The target is a dodecin domain-containing protein from Mycobacterium. Its site is one face of a helix with the adjoining loop and strand, and the binder is a nanobody.

Target sequence: MADQPEVRSDKITVPQRMDANHVRALAMQKAQHKVRRGHRVADLQLGDSTPAGGDDVQWSFTYRVV

Starting nanobody: QWQLVESGGGLVQAGGSLRLSCTASGFTVSDHSFGWYRQTAGNEREWVAFIDIDGGTNYADSVKGRFTISRDNAKNTVYLQMNSLKPEDTAVYYCATYVITIDSPSDVITYWGQGTPVTVSS

A model of the two together, with the target as the first chain:
């Protein structure tokens, strides 16, 4: 049986252009909200950002659940 | 209700130091990341520093080595220690925190303080 959890993909829309490390911290919080108790987010990687209307910026990211 | 109140701004000579405070009420600073921003008239707010929940920090290149963000959980306060101040650091300084939302078009709501003005004279 494989021990590696699947890689998940998500996006986070932030209200302005932010430092990438700050966006990574917020993306970690969003991902942790989606993970069941007793599990945690690992290896979170930011991808590209794109304008999302108004001043908003959308970033893609991936992570693993462990 | 959530509130952020900045203090500690004022007039200082170039080369001097100031410590700004951002005191939270209605929530616990240890549960959130925080950013410091600054704004001059006619311009957008510029990011200065952030501190994440785990204590990791980062800074804009223009302030690296001179400014330090920190958190005192006992006082429910985030600080910005500003050393070696320059006239170009003159601005209104704002602290901000962020809330992840689930059922909104934007994933993040930003809460801002009222700002504290800093003037650095040459």
């Amino acid at each position: 049986m494989a021990d590696q959890p699947e890689v998940r993909s998500d996006k986070i829309t932030v209200p302005q252009r932010m430092d990438a490390n700050h966006v990574r911290a917020l993306a970690m919080q969003k991902a942790q909200h989606k993970v069941r108790r007793g599990h945690r987010v690992a290896d979170l990687q930011l991808g590209d950002s794109t304008p999302a209307g108004g001043d908003d910026v959308q970033w893609s990211f991936t992570y693993r659940v462990v | 209700q959530w509130q952020l109140v900045e203090s500690g701004g004022g007039l200082v000579q170039a080369g001097g130091s100031l410590r700004l405070s951002c005191t939270a009420s209605g929530f616990t600073v240890s549960d959130h990341s925080f950013g410091w921003y600054r704004q001059t008239a006619g311009n957008e707010r510029e990011w200065v520093a952030f501190i994440d929940i785990d204590g990791g920090t980062n800074y804009a290149d223009s302030v690296k080595g001179r400014f330090t963000i920190s958190r005192d959980n006992a006082k429910n306060t985030v600080y910005l220690q500003m050393n070696s101040l320059k006239p170009e650091d003159t601005a209104v300084y704002y602290c901000a925190t962020y809330v992840i939302t689930i059922d909104s078009p934007s994933d993040v709501i930003t809460y801002w303080g009222q700002g504290t003005p800093v003037t650095v004279s040459s």

Residues are numbered sequentially along each chain, not by an antibody scheme. Every structure and outcome here is computed, and nothing is measured in a laboratory.

At the start, the binder's Phe50 and Ile53 in CDR2 and Tyr98 and Ile100 in CDR3 lie along the target helix, between His22 and Lys30. Binder Asp107 forms a salt bridge with target Lys30 and a hydrogen bond to the backbone of Thr13. Each variant is made from the incumbent, the best design so far, and compared with it.

The first variant changes binder isoleucine 53, which rests against target Gln29, to valine. The model expects binding to hold, and the starting design stays. Valine, one carbon smaller, only grazes Gln29, which suggests that this contact contributes little here.

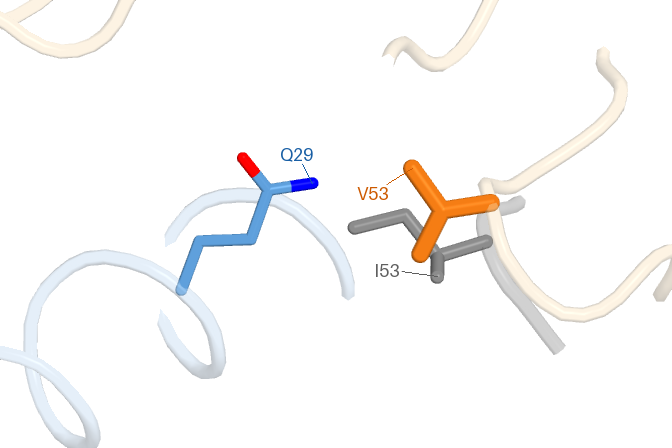
Isoleucine 53 to valine beside target Gln29, with the old side chain gray, the new one orange and the target's residues blue. Only one of the repeated predictions is pictured each time, with dashes for its possible hydrogen bonds; a bond that most other predictions lack is treated as absent in the text.

The next variant pairs tyrosine 98 to phenylalanine with isoleucine 100 to phenylalanine. Tyr98 touches target Met18, His22 and Leu26, while Ile100 touches Leu26 and Lys30. The likely effect is that binding gets neither stronger nor weaker, and neither substitution is kept. The model cannot place this variant reliably, so contacts offer no explanation.

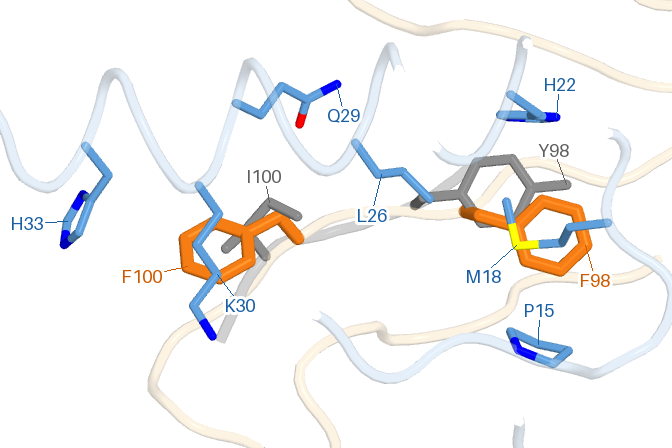
Tyrosine 98 and isoleucine 100 each to phenylalanine, near target Met18, His22, Leu26 and Lys30.

Aspartate 54 to tryptophan comes together with isoleucine 100 to valine. Asp54, in CDR2, has no consistent partner, and Ile100 lies on target Leu26 and Lys30. Given both, the model would expect greatly improved binding, and this becomes the incumbent. Trp54 covers target Ala25 and Met28, and Val100 meets Leu26, Gln29 and Lys30. Burying a nonpolar patch under the indole ring plausibly helps, but this variant cannot divide the credit.

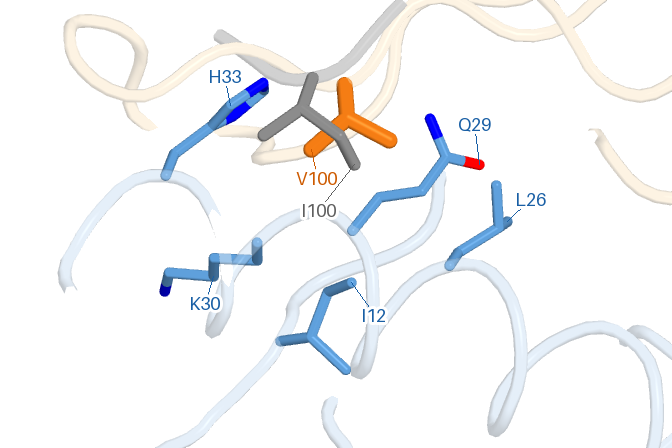
Isoleucine 100 to valine, with target Ile12, Leu26, Gln29, Lys30 and His33.

In CDR3, isoleucine 102 to leucine alters a residue that leans on target His33. Predicted binding is steady, and Ile102 stays. Leucine brushes target Lys30 and Lys34 instead, so the exact packing at this edge seems to matter little.

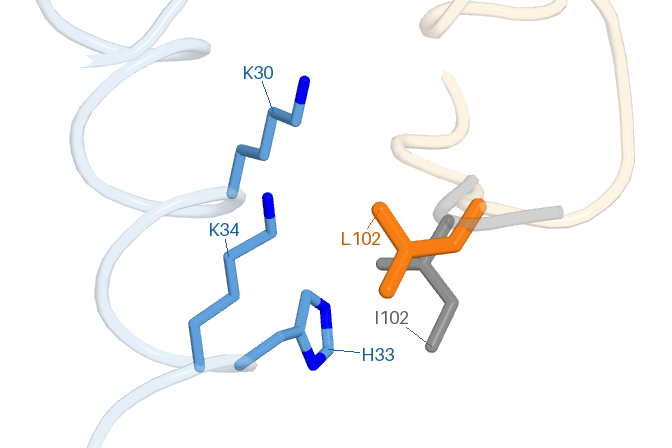
Isoleucine 102 to leucine, with target Lys30, His33 and Lys34.

Asparagine 58 to aspartate puts a charge on a CDR2 residue that only skims target Asp19 and Asn21. The model expects binding to rise, and Asp58 is carried forward. It sits against target His22 and hydrogen bonds to it, while binder Trp47 trades its contact with target Asp19 for His22. A carboxylate is a good partner for histidine, and that gain apparently outweighs the like charge of nearby Asp19.

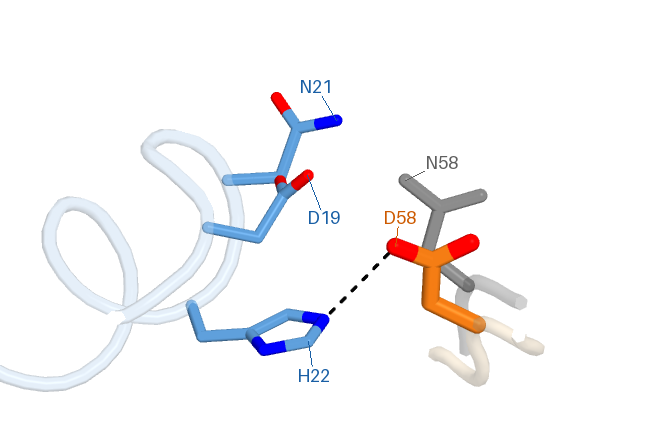
Asparagine 58 to aspartate, with target Asp19, Asn21 and His22.

Aspartate 31 to glycine is combined with phenylalanine 50 to leucine. Asp31, in CDR1, lightly touches target Gln29, and Phe50 lies across His22 and Ala25. The predicted effect is that binding gets much weaker, so the incumbent stands. Gly31 has no stable contact, Leu50 keeps only His22, and the binder shifts, separating its Trp54 from target Met28. Losing the aromatic ring may unseat CDR2, though a more flexible CDR1 could also contribute.

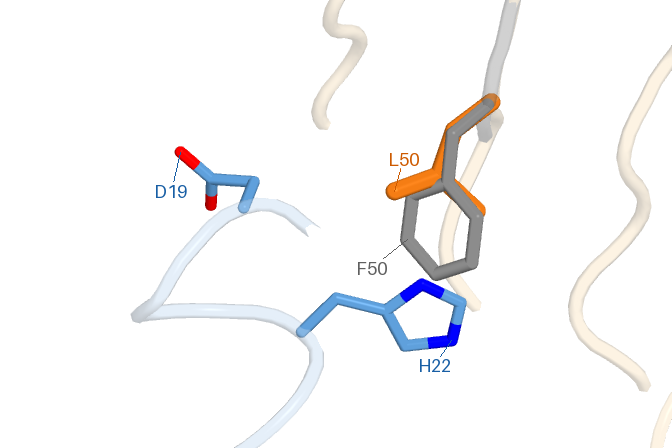
Phenylalanine 50 to leucine near target Asp19 and His22, with the old binder laid onto the new pose.

Serine 33 to asparagine enlarges a CDR1 residue that just reaches target Leu26 and Gln29. Given this substitution, the model would expect diminished binding, and Ser33 stays. Asparagine contacts Leu26 and hydrogen bonds to Gln29, but binder Asp58 loses its packing against target His22. The extra bulk may disturb the fit elsewhere by more than the new bond repays.

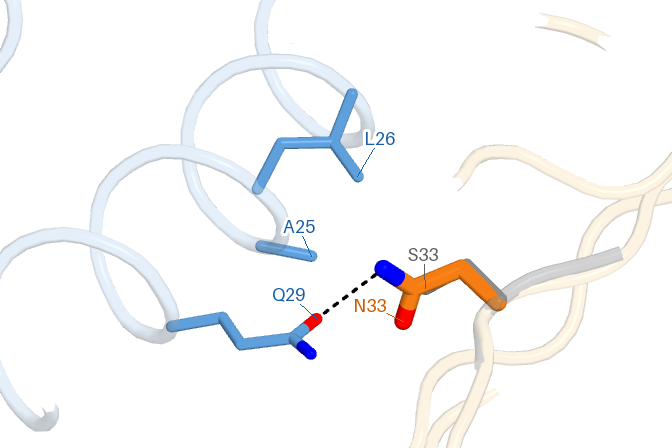
Serine 33 to asparagine, with target Ala25, Leu26 and Gln29.

Aspartate 31 to histidine replaces a residue in glancing contact with target Gln29. Computed binding to the target is about level, and the incumbent is unchanged. Histidine touches Gln29 just as lightly, which suggests that the interface makes little use of this side chain.

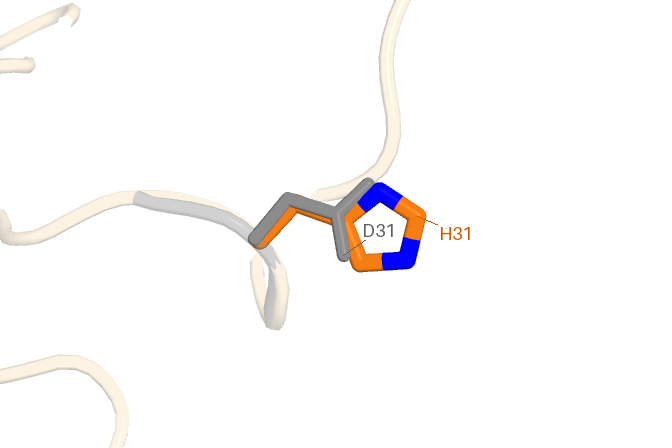
Aspartate 31 to histidine, with no target residue close enough to be drawn.

Phenylalanine 50 to asparagine puts a small amide in place of the ring lying on target His22 and Ala25. The model expects binding to fall sharply, and Phe50 is retained. No dependable pose emerges, so the new contacts are unknown. This substitution stands alone, however, and together with the leucine variant it suggests that the position needs a broad nonpolar face.

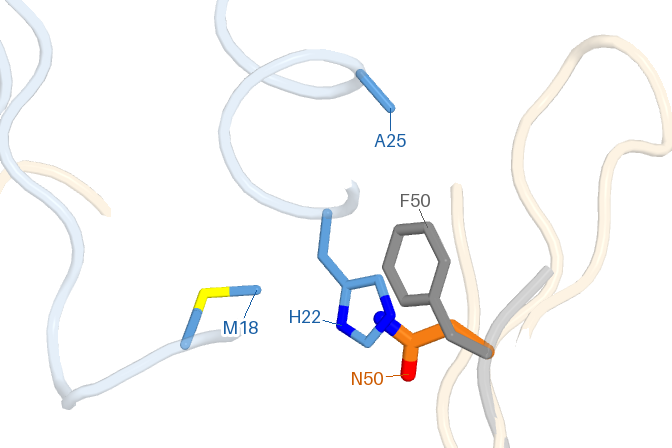
Phenylalanine 50 to asparagine, laid onto the earlier design's pose, with target Met18, His22 and Ala25.

Serine 106 to arginine lengthens a CDR3 residue that scarcely reaches target Thr13 and Asp56. The likely effect is that modelled binding gets stronger, and Arg106 joins the incumbent. It forms a salt bridge with Asp56, and binder Val100 gains target His33, although binder Asp107 and Val108 each give up a contact with target Thr13. The arginine's reach and positive charge probably account for the net gain.

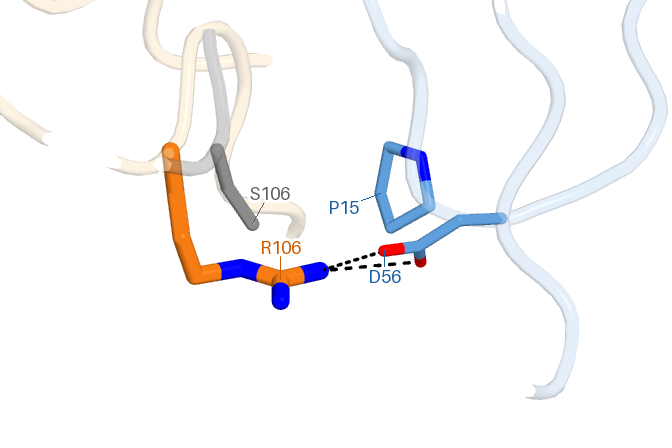
Serine 106 to arginine, with target Pro15 and Asp56.

Valine 100 to isoleucine restores the starting residue at a position now surrounded by target Leu26, Gln29, Lys30 and His33. For this reversal, predicted binding is lower, so Val100 stays. Isoleucine touches the same residues, and the contacts do not explain the loss, though its extra carbon may crowd the helix. The result suggests that valine contributes to the earlier gain it shares with Trp54.

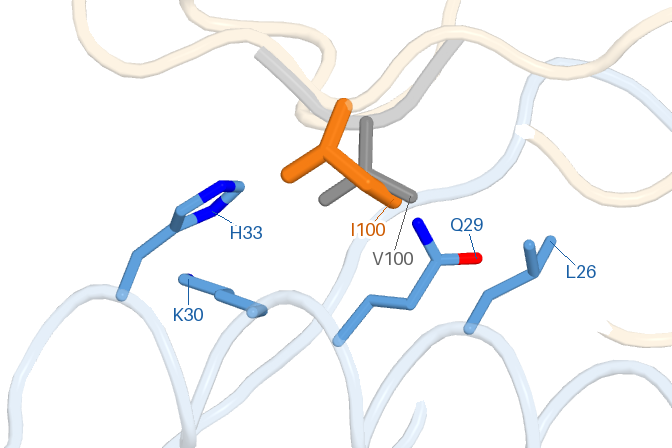
Valine 100 to isoleucine, with target Leu26, Gln29, Lys30 and His33.

Aspartate 58 to leucine is paired with arginine 106 to serine, replacing the partners of target His22 and Asp56 respectively. Given both, the model would expect greatly diminished binding, and neither is kept. Leu58 rests on target Asn21 with no bond to His22, and Ser106 cannot form the salt bridge. Backbone hydrogen bonds gained at target Thr13 do not compensate. The drop exceeds the earlier gain from arginine, so both substitutions probably cost something.

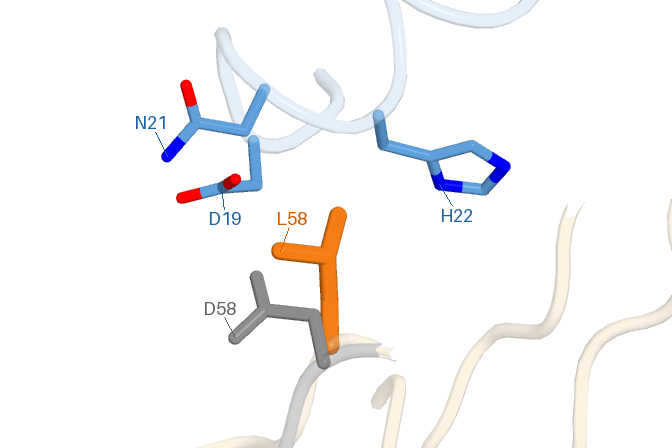
Aspartate 58 to leucine, with target Asp19, Asn21 and His22.

Serine 30 to glycine removes a CDR1 side chain that has no lasting contact with the target. The model expects binding to hold, and Ser30 remains. Glycine finds no partner either, consistent with a position outside the interface.

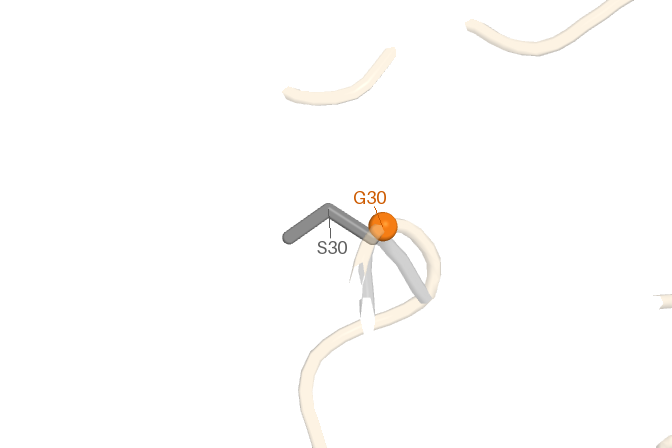
Serine 30 to glycine, with no target residue near enough to be shown.

Valine 108 to proline changes a CDR3 residue nestled among target Ile12, Val14, Pro15 and Leu26. The expected effect is that binding gets far weaker, and Val108 stays. The model finds no trustworthy placement for this variant. Proline restricts the backbone and lacks an amide hydrogen, so it may keep the loop from lying along the target strand and filling this nonpolar patch.

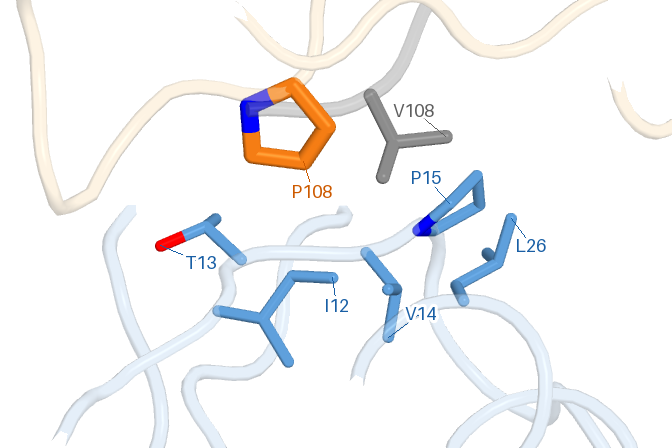
Valine 108 to proline, with target Ile12, Thr13, Val14, Pro15 and Leu26.

Valine 100 to aspartate brings a charge to the residue that sits against target Leu26, Gln29, Lys30 and His33. The model would expect much poorer binding, and the incumbent stands. Aspartate hydrogen bonds to Gln29 and His33 but leaves Leu26 and Lys30, and binder Trp54, Tyr98 and Ile102 each lose some packing. The new polar bonds probably cannot pay for the lost nonpolar contact and for stripping water from a carboxylate.

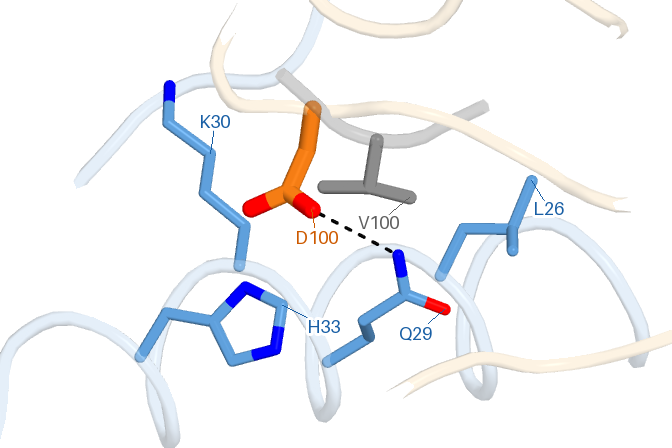
Valine 100 to aspartate, with target Leu26, Gln29, Lys30 and His33.

Serine 33 to isoleucine places a branched nonpolar group where serine grazes target Leu26 and Gln29. Predicted binding to the target is far lower, and serine is kept. Ile33 presses on target Ala25 and Leu26, while binder Val100 loses target His33. Both a polar and a nonpolar replacement add local contacts at the expense of others, so limited room is the likely cause.

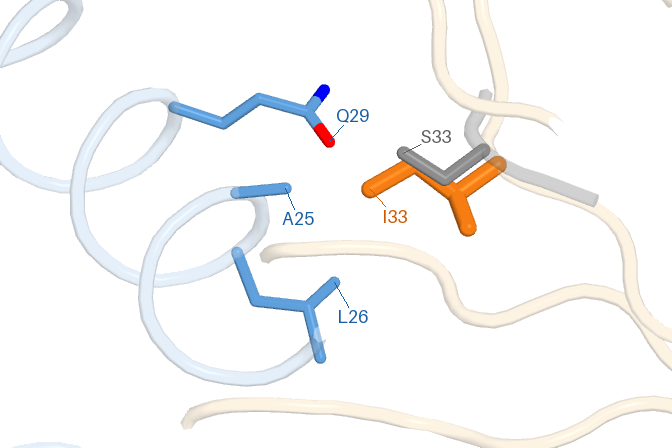
Serine 33 to isoleucine, with target Ala25, Leu26 and Gln29.

Phenylalanine 34 to histidine accompanies tyrosine 98 to histidine. Phe34, in CDR1, has no regular target contact, and Tyr98 lies on target Met18 and Leu26. The model expects binding to rise, and both histidines enter the incumbent. His34 remains out of contact and His98 keeps the same partners, so the contacts do not explain the gain, and neither substitution can be credited alone.

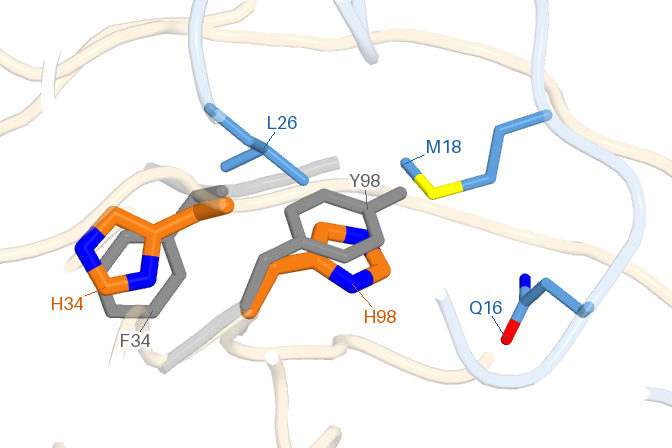
Tyrosine 98 and phenylalanine 34 each to histidine, with target Gln16, Met18 and Leu26.

Aspartate 58 to phenylalanine comes with isoleucine 102 to proline. Asp58 hydrogen bonds to target His22, and Ile102 touches target His33. The predicted effect is that binding gets much weaker, and neither is adopted. Phe58 moves to target Asn21, as leucine does. Pro102 still touches His33, but the backbone of binder Asp31 loses a hydrogen bond to target Gln29. Giving up the His22 bond is a plausible cause, though proline may also strain CDR3.

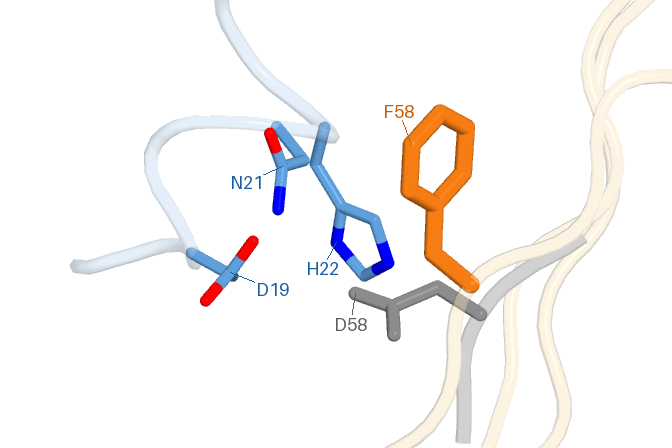
Aspartate 58 to phenylalanine, with target Asp19, Asn21 and His22.

The best design overall carries phenylalanine 34 to histidine, aspartate 54 to tryptophan, asparagine 58 to aspartate, tyrosine 98 to histidine, isoleucine 100 to valine and serine 106 to arginine. Its predicted binding is far better than that of the starting design, and its interface is modelled with confidence.

Final nanobody: QWQLVESGGGLVQAGGSLRLSCTASGFTVSDHSHGWYRQTAGNEREWVAFIDIWGGTDYADSVKGRFTISRDNAKNTVYLQMNSLKPEDTAVYYCATHVVTIDSPRDVITYWGQGTPVTVSS

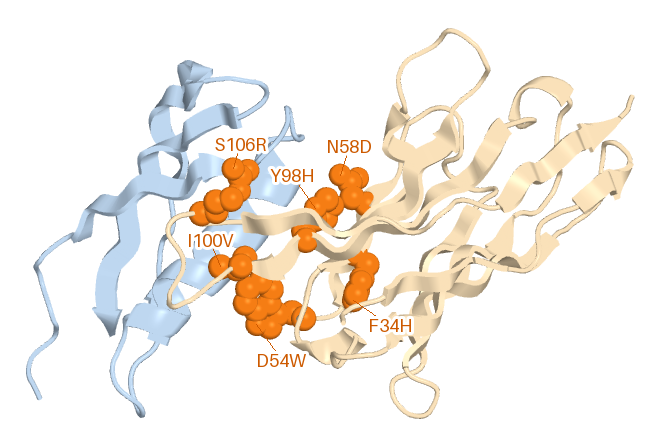
The whole final complex, with the target pale blue, the binder pale orange and the side chains that differ from the start as orange spheres.

The predictions favor a binder that covers the nonpolar parts of the helix and strand with closely fitted side chains. That means an aromatic ring at binder position 50 over target His22 and Ala25, a compact valine at 100 against Leu26, Gln29 and Lys30, and a valine at 108 among Ile12, Val14, Pro15 and Leu26. Binder Trp54 on target Ala25 and Met28, and binder His98 on target Met18 and Leu26, belong to favored pairs of substitutions, though neither is tested alone.

Around that core, the predictions favor matched polar partners: aspartate at binder position 58 for target His22, and arginine at 106 for target Asp56. Binder Asp107 still pairs with target Lys30 and the Thr13 backbone, but is never varied. Binder positions 30, 31, 53 and 102 tolerate the single substitutions tried. The changes to avoid are added bulk at 33, loss of the ring at 50, large nonpolar residues at 58 (seen only in paired substitutions), isoleucine or aspartate at 100, and proline at 108.